Engineer: A tyrosine in a loop, with acidic residues close by, marks this site on the target, listed as molecular chaperone DnaK from Oceanospirillaceae bacterium.

The target sequence is MSLSEKDLLAMPADDYMNDVQISFFKQRLLDKQRVLQERLNGHQKVMVGERAPDAADMASGEESRSLAMSFVSRDTAELKRVSLALAAITEDEYGYCQETGVEIGIPRLLAVPESLYSVEAMSVIEAQRQHLRGVA

The starting 69-residue minibinder is PPSPEARREVARLEMILAVMERRGSSPNKIRQARKLVARLRAAADGRRSPDGISPAQWRRLARRVRALP

Predicted starting complex, target first:
Amino acid sequence: MSLSEKDLLAMPADDYMNDVQISFFKQRLLDKQRVLQERLNGHQKVMVGERAPDAADMASGEESRSLAMSFVSRDTAELKRVSLALAAITEDEYGYCQETGVEIGIPRLLAVPESLYSVEAMSVIEAQRQHLRGVA
Amino acid sequence: PPSPEARREVARLEMILAVMERRGSSPNKIRQARKLVARLRAAADGRRSPDGISPAQWRRLARRVRALP
Repeated sequence: MSLSEKDLLAMPADDYMNDVQISFFKQRLLDKQRVLQERLNGHQKVMVGERAPDAADMASGEESRSLAMSFVSRDTAELKRVSLALAAITEDEYGYCQETGVEIGIPRLLAVPESLYSVEAMSVIEAQRQHLRGVA
Repeated sequence: PPSPEARREVARLEMILAVMERRGSSPNKIRQARKLVARLRAAADGRRSPDGISPAQWRRLARRVRALP
């Protein structure tokens, strides 16, 4: 019998990141990793295999290859975030903000299981990026 | 990062864990505190693997132990 999202949200606060919750998010991250890896492999085959020798195929293949390169970039970045979250589980750090150490929270992790920072920390980081970018 | 300061900090965290165990804090909190303190103690004594614990990771883990009670 698998846990539902309602079951996780109903658990007492003292149970935060117990074995049950960790297993739930680990499985979601593993599933997401598998899907992303499969998508990435497919896009990479299009990107490489669309080097057809004739001009008409190359023109259509260039459009397809350009689109695949965009998907590869996006999926690679997301896969990296998923991999970092899985590493955090191994290091017993998952579910806690890597900037401040506070709980990220079950609702945020249900929406974005690869989150490594609290919403509050992300707001500070984003504000600092805009300031530094403007000063650079 | 072995140092006298790191060893003193771990000793304080070990006292927090001992209080949690004596008071009967939730089993989940005690389990997490034990894992974190053991990692920090190993690092303070220089027993950790070649990668060790970075200063940022040390601060995050120490903060978590203090927040668990």

How do they meet?

Analyst: Every structure and binding effect here is computed, not measured. The binder's helix 2 runs past target Asp14, Tyr16, Glu91 and Asp92, while helix 3 faces Glu93 and Gln98. Both helices reach the tyrosine you mention, Tyr96. Each trial alters the binder and is compared with the working design, the best so far.

Engineer: Is S26Q/K29L/K35F/L36F favourable or unfavourable for binding?

Analyst: Strongly unfavourable, by prediction, with no reliable bound arrangement. Binder Ser26 originally rests against target Asp14, Lys29 and Lys35 form salt bridges with Asp14 and Asp92, and Leu36 grazes Asp92. Greasy side chains probably suit these carboxylates poorly, but no single replacement can be blamed.

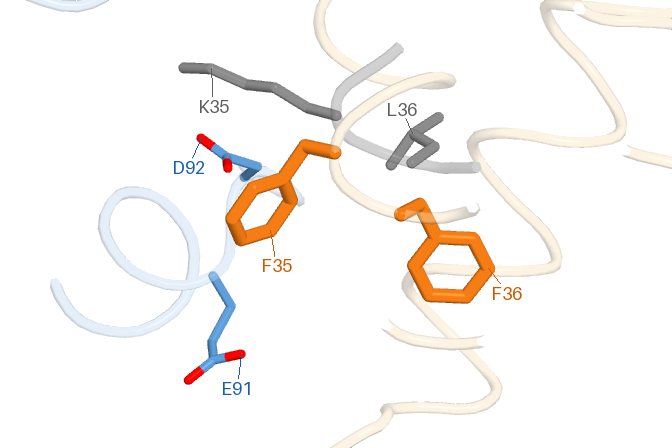
K35F and L36F overlaid on the earlier pose near target Glu91 and Asp92, with old side chains gray, new ones orange and target residues blue. In every panel, a dashed line is a polar contact in that particular model; the text goes by what most predictions agree on, which may be fewer bonds.

Engineer: Is L61K deleterious to binding?

Analyst: No, it is predicted to be advantageous. The helix 3 leucine only leans on target Glu93. Lysine forms salt bridges with Glu91 and Glu93 and hydrogen-bonds to the Glu91 backbone. That charge match seems to outweigh losses elsewhere, including hydrogen bonds from binder Arg39 and Gln57. L61K enters the working design.

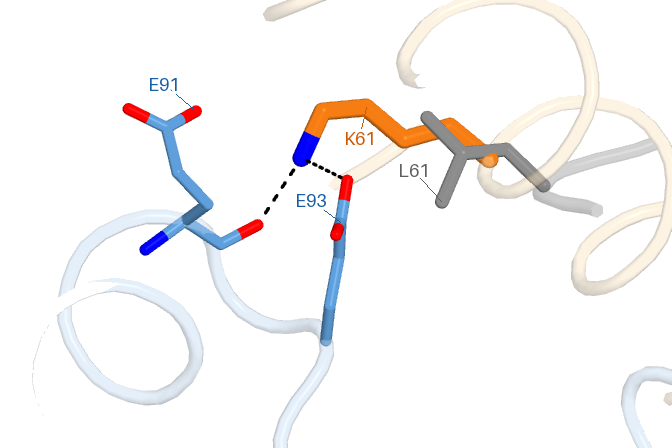
L61K beside target Glu91 and Glu93.

Engineer: Is N28H/R31G/R60F/K61R likely to gain or lose affinity?

Analyst: Likely to lose a great deal, and its placement is uncertain. The variant replaces binder Asn28, which hydrogen-bonds to the backbone of target Asp14 and Tyr16, along with Lys61. It also removes the charges pairing binder Arg31 with target Asp19 and binder Arg60 with target Glu93. Glycine may loosen helix 2 as well, but these effects cannot be separated.

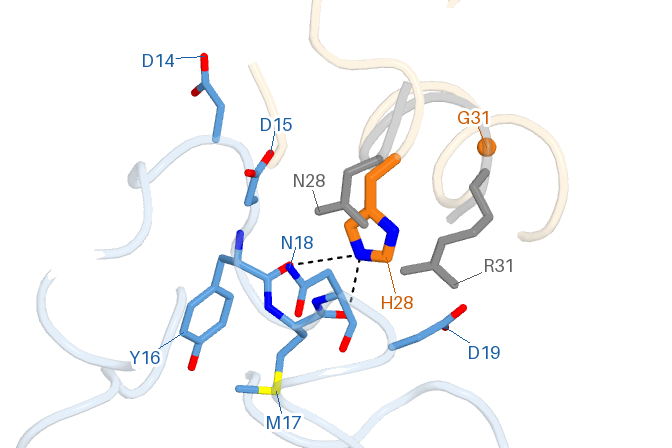
N28H and R31G beside the target stretch from Asp14 to Asp19.

Engineer: Does K61Y favour binding?

Analyst: It is predicted to be unfavourable. Tyrosine lies against target Glu93 and hydrogen-bonds to it, but gives up lysine's salt bridges and its bond to the Glu91 backbone. Binder Arg39 also shifts its salt bridge from target Glu91 to Asp92. In this setting the lost charge seems to cost more than the ring returns, so Lys61 stays.

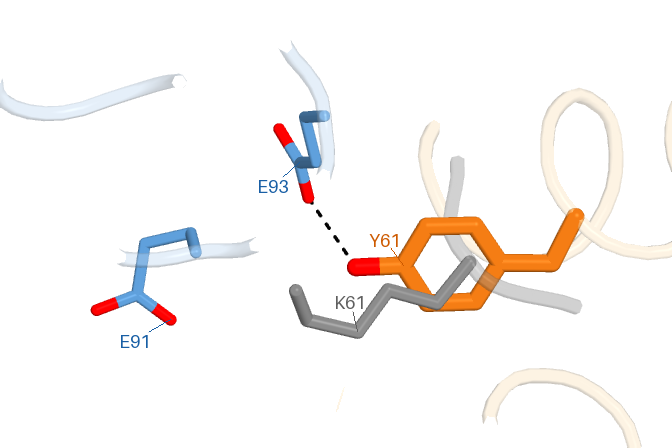
K61Y beside target Glu91 and Glu93.

Engineer: Would S26K be deleterious?

Analyst: Yes, severely so in the prediction, which finds no dependable way to dock it. Binder Ser26 sits against target Asp14, in the loop leading into helix 2. Lysine might seem a natural partner for aspartate, but serine in such a spot often caps the helix, and that role may matter more.

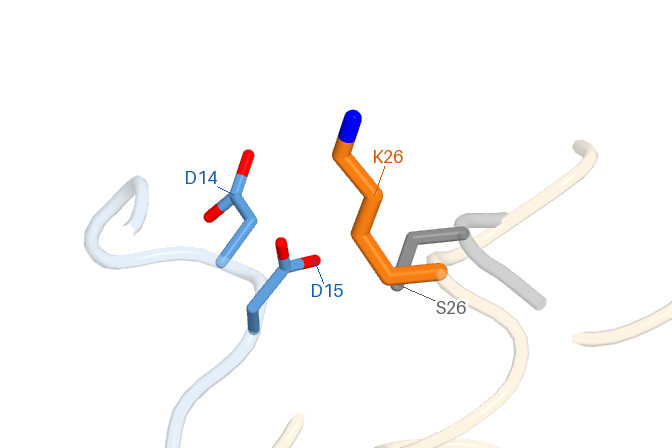
S26K near target Asp14 and Asp15.

Engineer: Should A67R gain or lose affinity?

Analyst: It is expected to lose heavily, with no settled binding mode. Binder Ala67, near the end of helix 3, has no lasting contact with the target, so the contacts do not explain this result. The working design keeps alanine.

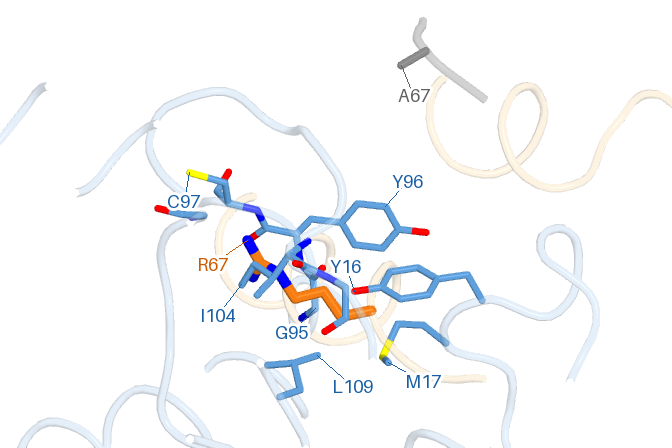
A67R overlaid on the earlier pose, with target residues including Tyr16, Tyr96 and Ile104.

Engineer: Is Q32M favourable or unfavourable?

Analyst: Very unfavourable, as modelled. Binder Gln32 in helix 2 hydrogen-bonds to the backbone of target Tyr16 and to Tyr96, linking segments far apart in sequence. Methionine is similar in size but has no amide, and merely brushes Asp92. The polar tip appears to be what this position needs.

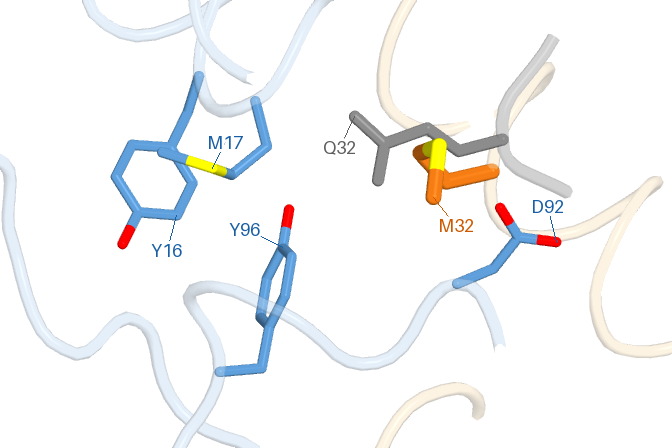
Q32M among target Tyr16, Met17, Asp92 and Tyr96.

Engineer: Does R31K harm binding?

Analyst: No, the prediction improves. Arginine and lysine at this helix 2 position both form a salt bridge with target Asp19, so the contacts do not show why lysine does better. R31K joins L61K in the working design.

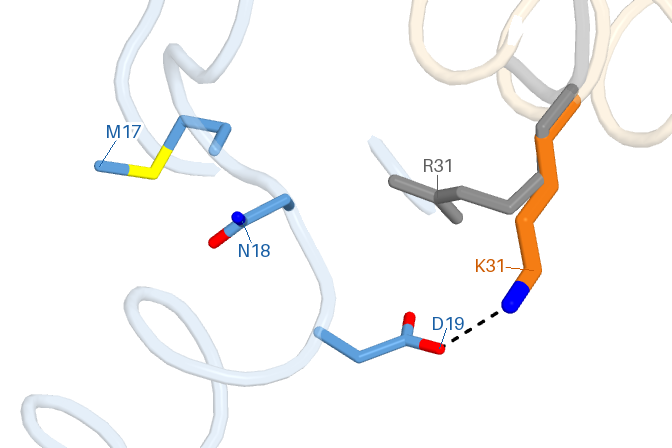
R31K near target Met17, Asn18 and Asp19.

Engineer: Which way is affinity likely to move with R63S?

Analyst: Sharply down, by prediction. Binder Arg63 reaches from helix 3 to hydrogen-bond with the backbone of target Glu99 and rest on Thr100. Serine, probably too short to reach that loop, holds no stable contact. Binder Arg60 gains a bond to the target's Gln98 backbone, while binder Ser26 loses touch with Asp14.

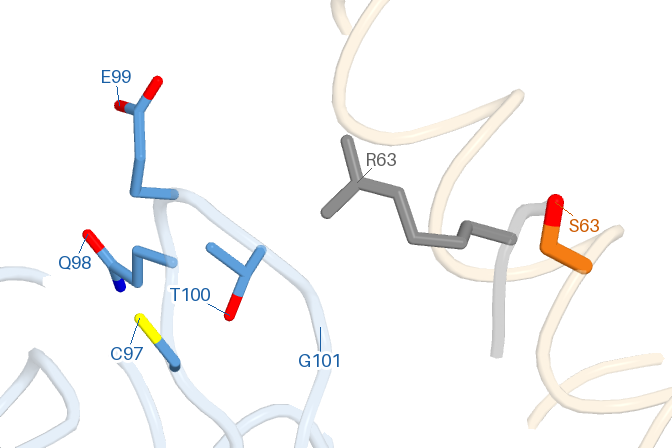
R63S beside the target loop from Cys97 to Gly101.

Engineer: Is R39D/R60Q/R63A/R64E favourable for binding?

Analyst: It is computed to be highly unfavourable, with no credible bound structure. Binder Arg39 and Arg60 had paired with target Glu91 and Glu93, while Arg63 and Arg64 had bonded to the backbone of Glu99 and Asp92. Removing those positive charges and adding carboxylates plausibly causes repulsion from this acidic surface, though each replacement's share is unknown.

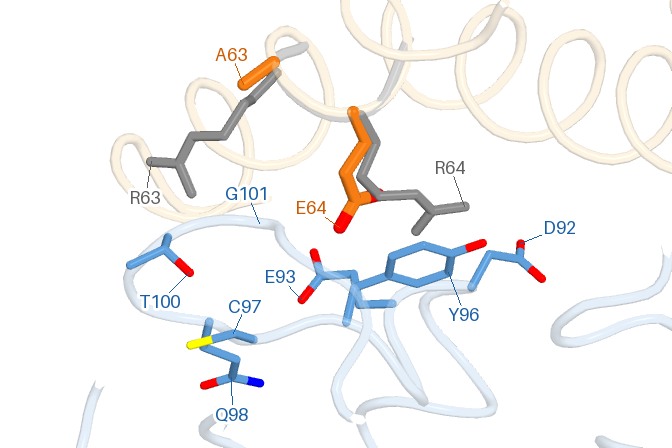
R63A and R64E overlaid on the earlier pose near target Asp92, Tyr96 and Thr100.

Engineer: Is K35H deleterious?

Analyst: Yes, the predicted loss is large. Binder Lys35 both touches target Asp92 and forms a salt bridge with it. Histidine still touches, but the bridge is gone. Since histidine is shorter and mostly uncharged at neutral pH, this suggests that the position needs a positive charge within reach of the aspartate.

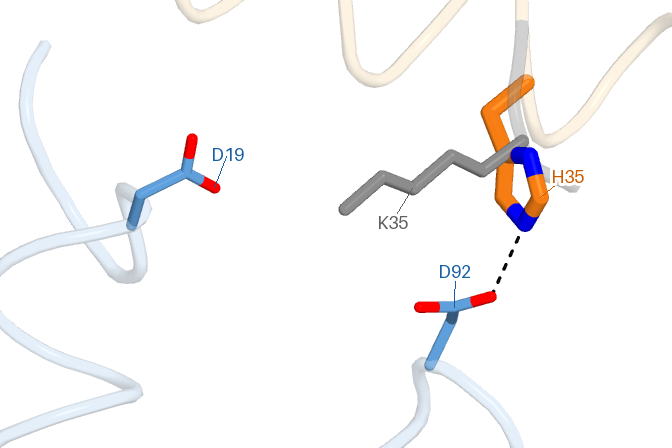
K35H with target Asp19 and Asp92.

Engineer: Is the L36Q variant likely to gain or lose affinity?

Analyst: Likely to lose a lot, and the complex is no longer well defined. Binder Leu36 only skims target Glu91 and Asp92, which hardly accounts for that. The leucine may instead help hold the binder's own helices together, a job that polar glutamine would do less well.

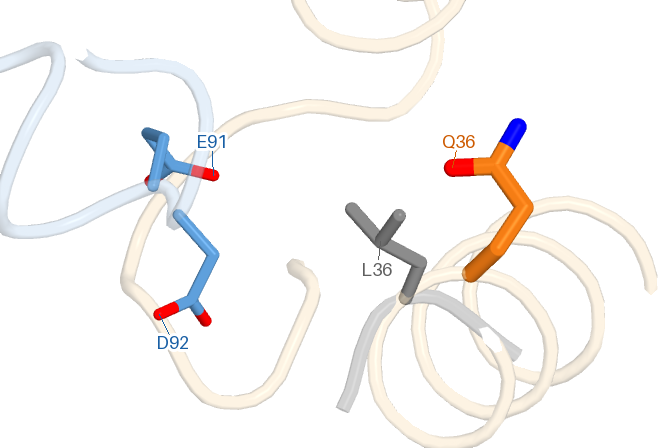
L36Q overlaid on the earlier pose near target Glu91 and Asp92.

Engineer: Is R64H favourable or unfavourable?

Analyst: Markedly unfavourable in the model, which cannot place the variant with confidence. Binder Arg64 lies against target Tyr96 and hydrogen-bonds to the Asp92 backbone. Arginine's long chain and flat, charged tip suit that double role, and histidine probably lacks the reach and charge to copy it.

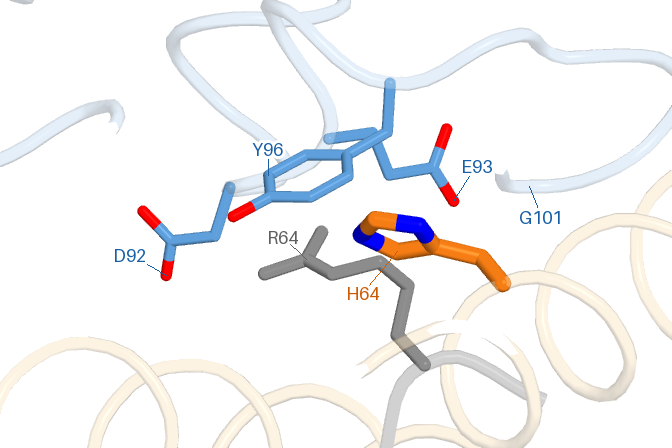
R64H near target Asp92, Glu93 and Tyr96.

Engineer: Is K29N detrimental to binding?

Analyst: Yes, binding is predicted to weaken. In the working design, binder Lys29 makes only glancing contact with target Asp14. Asparagine instead touches Val102 and hydrogen-bonds to the Glu103 backbone, but the binder now sits differently. Those contacts belong to another arrangement and do not simply add to the old interface.

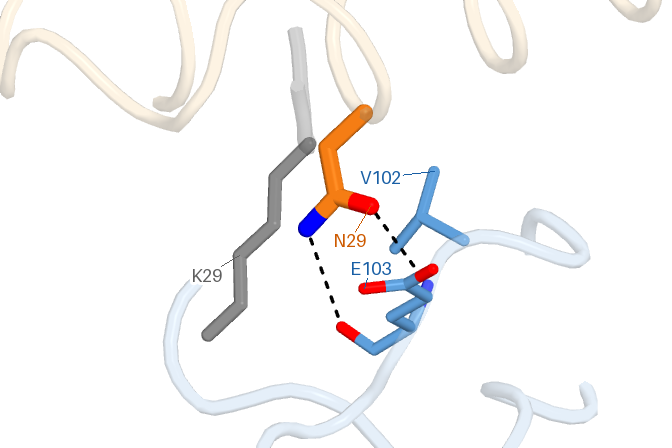
K29N near target Val102 and Glu103, with the old binder overlaid on the new pose.

Engineer: Would K29R gain or lose affinity?

Analyst: It is likely to lose affinity. Arginine forms a salt bridge with target Asp14, which lysine scarcely reaches here, so the contacts leave the loss unexplained. An added ion pair does not guarantee a better design, and Lys29 stays.

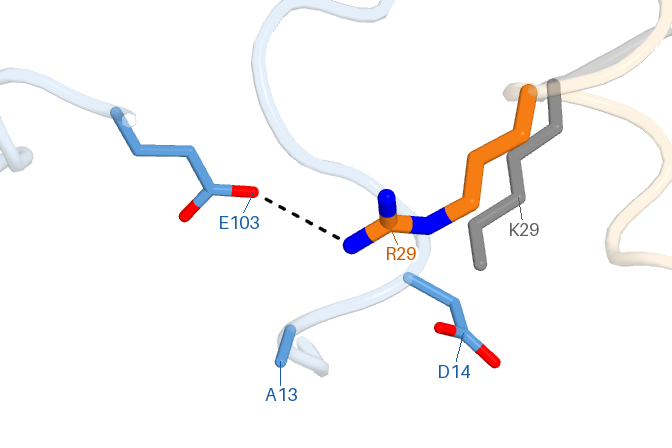
K29R with target Ala13, Asp14 and Glu103.

Engineer: How does Q32H/L36E/K61M/R63Q bear on binding?

Analyst: Very unfavourably, by prediction, with no trustworthy docking. The variant replaces binder Gln32, which now bonds to target Met17 as well as Tyr16 and Tyr96. It also removes the charges of binder Lys61 and Arg63 and puts an acid near target Glu91 and Asp92. Any of these could contribute.

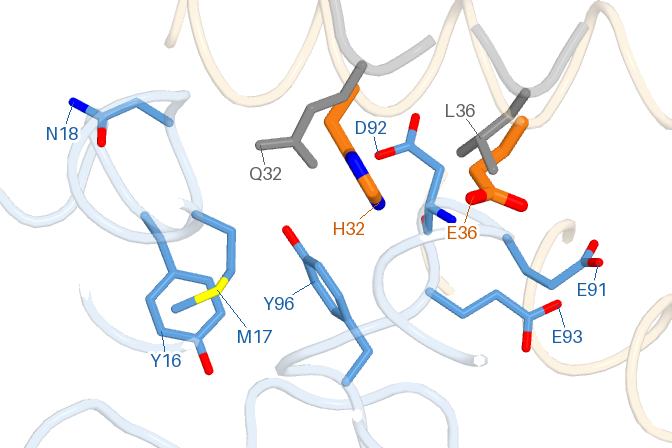
Q32H and L36E near target Tyr16, Glu91, Asp92 and Tyr96.

Engineer: Is S26A/N28D/K61Y/R63Y deleterious?

Analyst: Yes, greatly, according to the prediction, and no convincing complex emerges. Aspartate cannot donate the hydrogen bonds that binder Asn28 gives the target backbone, and it brings negative charge toward Asp14 and Asp15. The possible helix cap at binder Ser26 and the charges of Lys61 and Arg63 also go, so the cause may be shared.

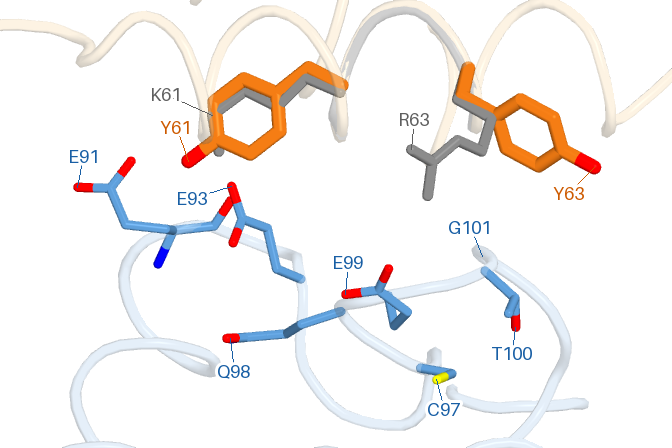
R63Y and K61Y overlaid on the earlier pose near target Glu91, Glu93, Glu99 and Thr100.

Engineer: Is R63F likely to gain or lose affinity?

Analyst: Likely to lose it, though less severely than R63S. Phenylalanine rests on target Gly101 and Val102 but cannot make arginine's hydrogen bond to the Glu99 backbone. Binder Arg60 again picks up the Gln98 backbone, while binder Lys61 loses its salt bridge to Glu91. Bulk seems to replace only part of what arginine provides.

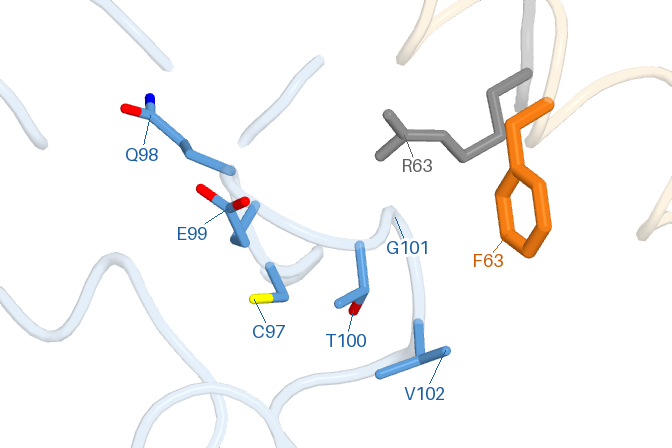
R63F beside the target loop from Cys97 to Val102.

Engineer: Is Q57R/K61Y/A67R/P69A favourable or unfavourable?

Analyst: Favourable, by prediction, and it becomes the working design. Where binder Gln57 hardly reached the target, arginine lies against Glu91 and Glu93 and forms a salt bridge with Glu93. Binder Tyr61 gives up lysine's salt bridges but still bonds to the Glu91 backbone and rests on Glu93. Binder Arg67, unlike alanine, reaches the target, bonding to the Thr100 backbone and touching Gly101. Position 69 has no lasting contact either way. Binder Arg39 also adds a bond to the Thr90 backbone and a salt bridge with Asp92.

K61Y and A67R each lowered predicted binding alone, so context matters. Arg57 may supply the charge that position 61 loses, but no variant isolates that effect.

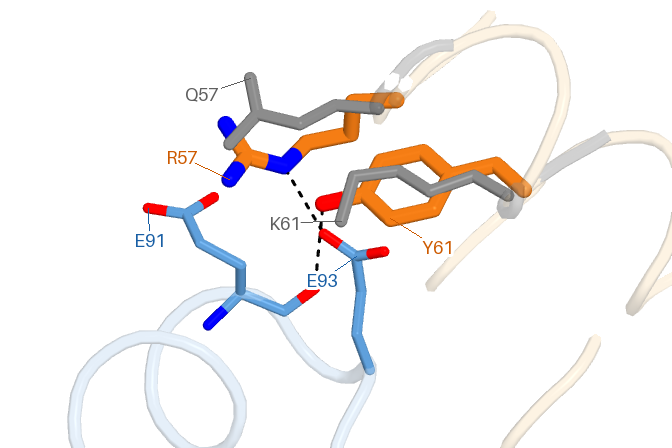
K61Y and Q57R beside target Glu91 and Glu93.

Engineer: Which design comes out best overall?

Analyst: That one, which is R31K/Q57R/L61Y/A67R/P69A relative to the start. Its predicted binding is far better than the starting design's, and its interface is modelled with confidence.

Its sequence is PPSPEARREVARLEMILAVMERRGSSPNKIKQARKLVARLRAAADGRRSPDGISPARWRRYARRVRRLA

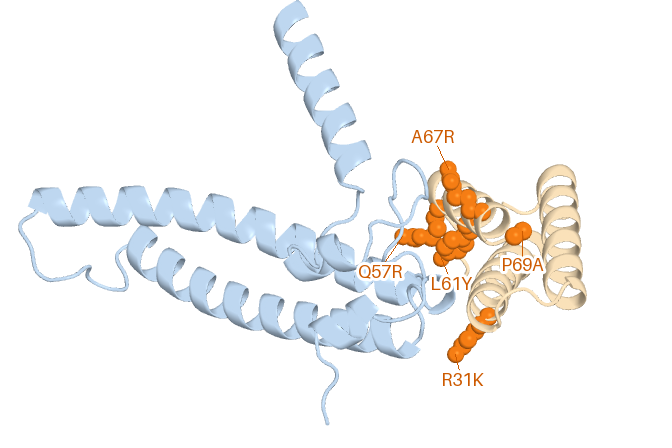
The final complex, with the target pale blue, the binder pale orange and side chains that differ from the start as orange spheres.

Engineer: What does this target want from a binder?

Analyst: The predictions favour well-placed positive charges against its acids and hydrogen-bond donors against its loop backbone. On binder helix 2, they favour the Gln32 amide between target Tyr16 and Tyr96, Lys35 against Asp92, and lysine over arginine at 29 and 31. Binder Asn28 and Arg39 also carry the modelled interface, though neither is tested alone.

On helix 3, they favour Arg64 against target Tyr96 and Arg63 along the loop around Glu99, with binder Arg60 pairing with Glu93. Target Glu91 and Glu93 are served by binder Lys61, or better by Tyr61 in the combination that includes Arg57, Arg67 and Ala69.

They argue against adding acids, trading the key polar side chains for hydrophobic or shorter ones, and disturbing binder Ser26 or Leu36 just because their contacts look minor. Positive charge should not be added indiscriminately either, since its predicted value depends on position and neighbours.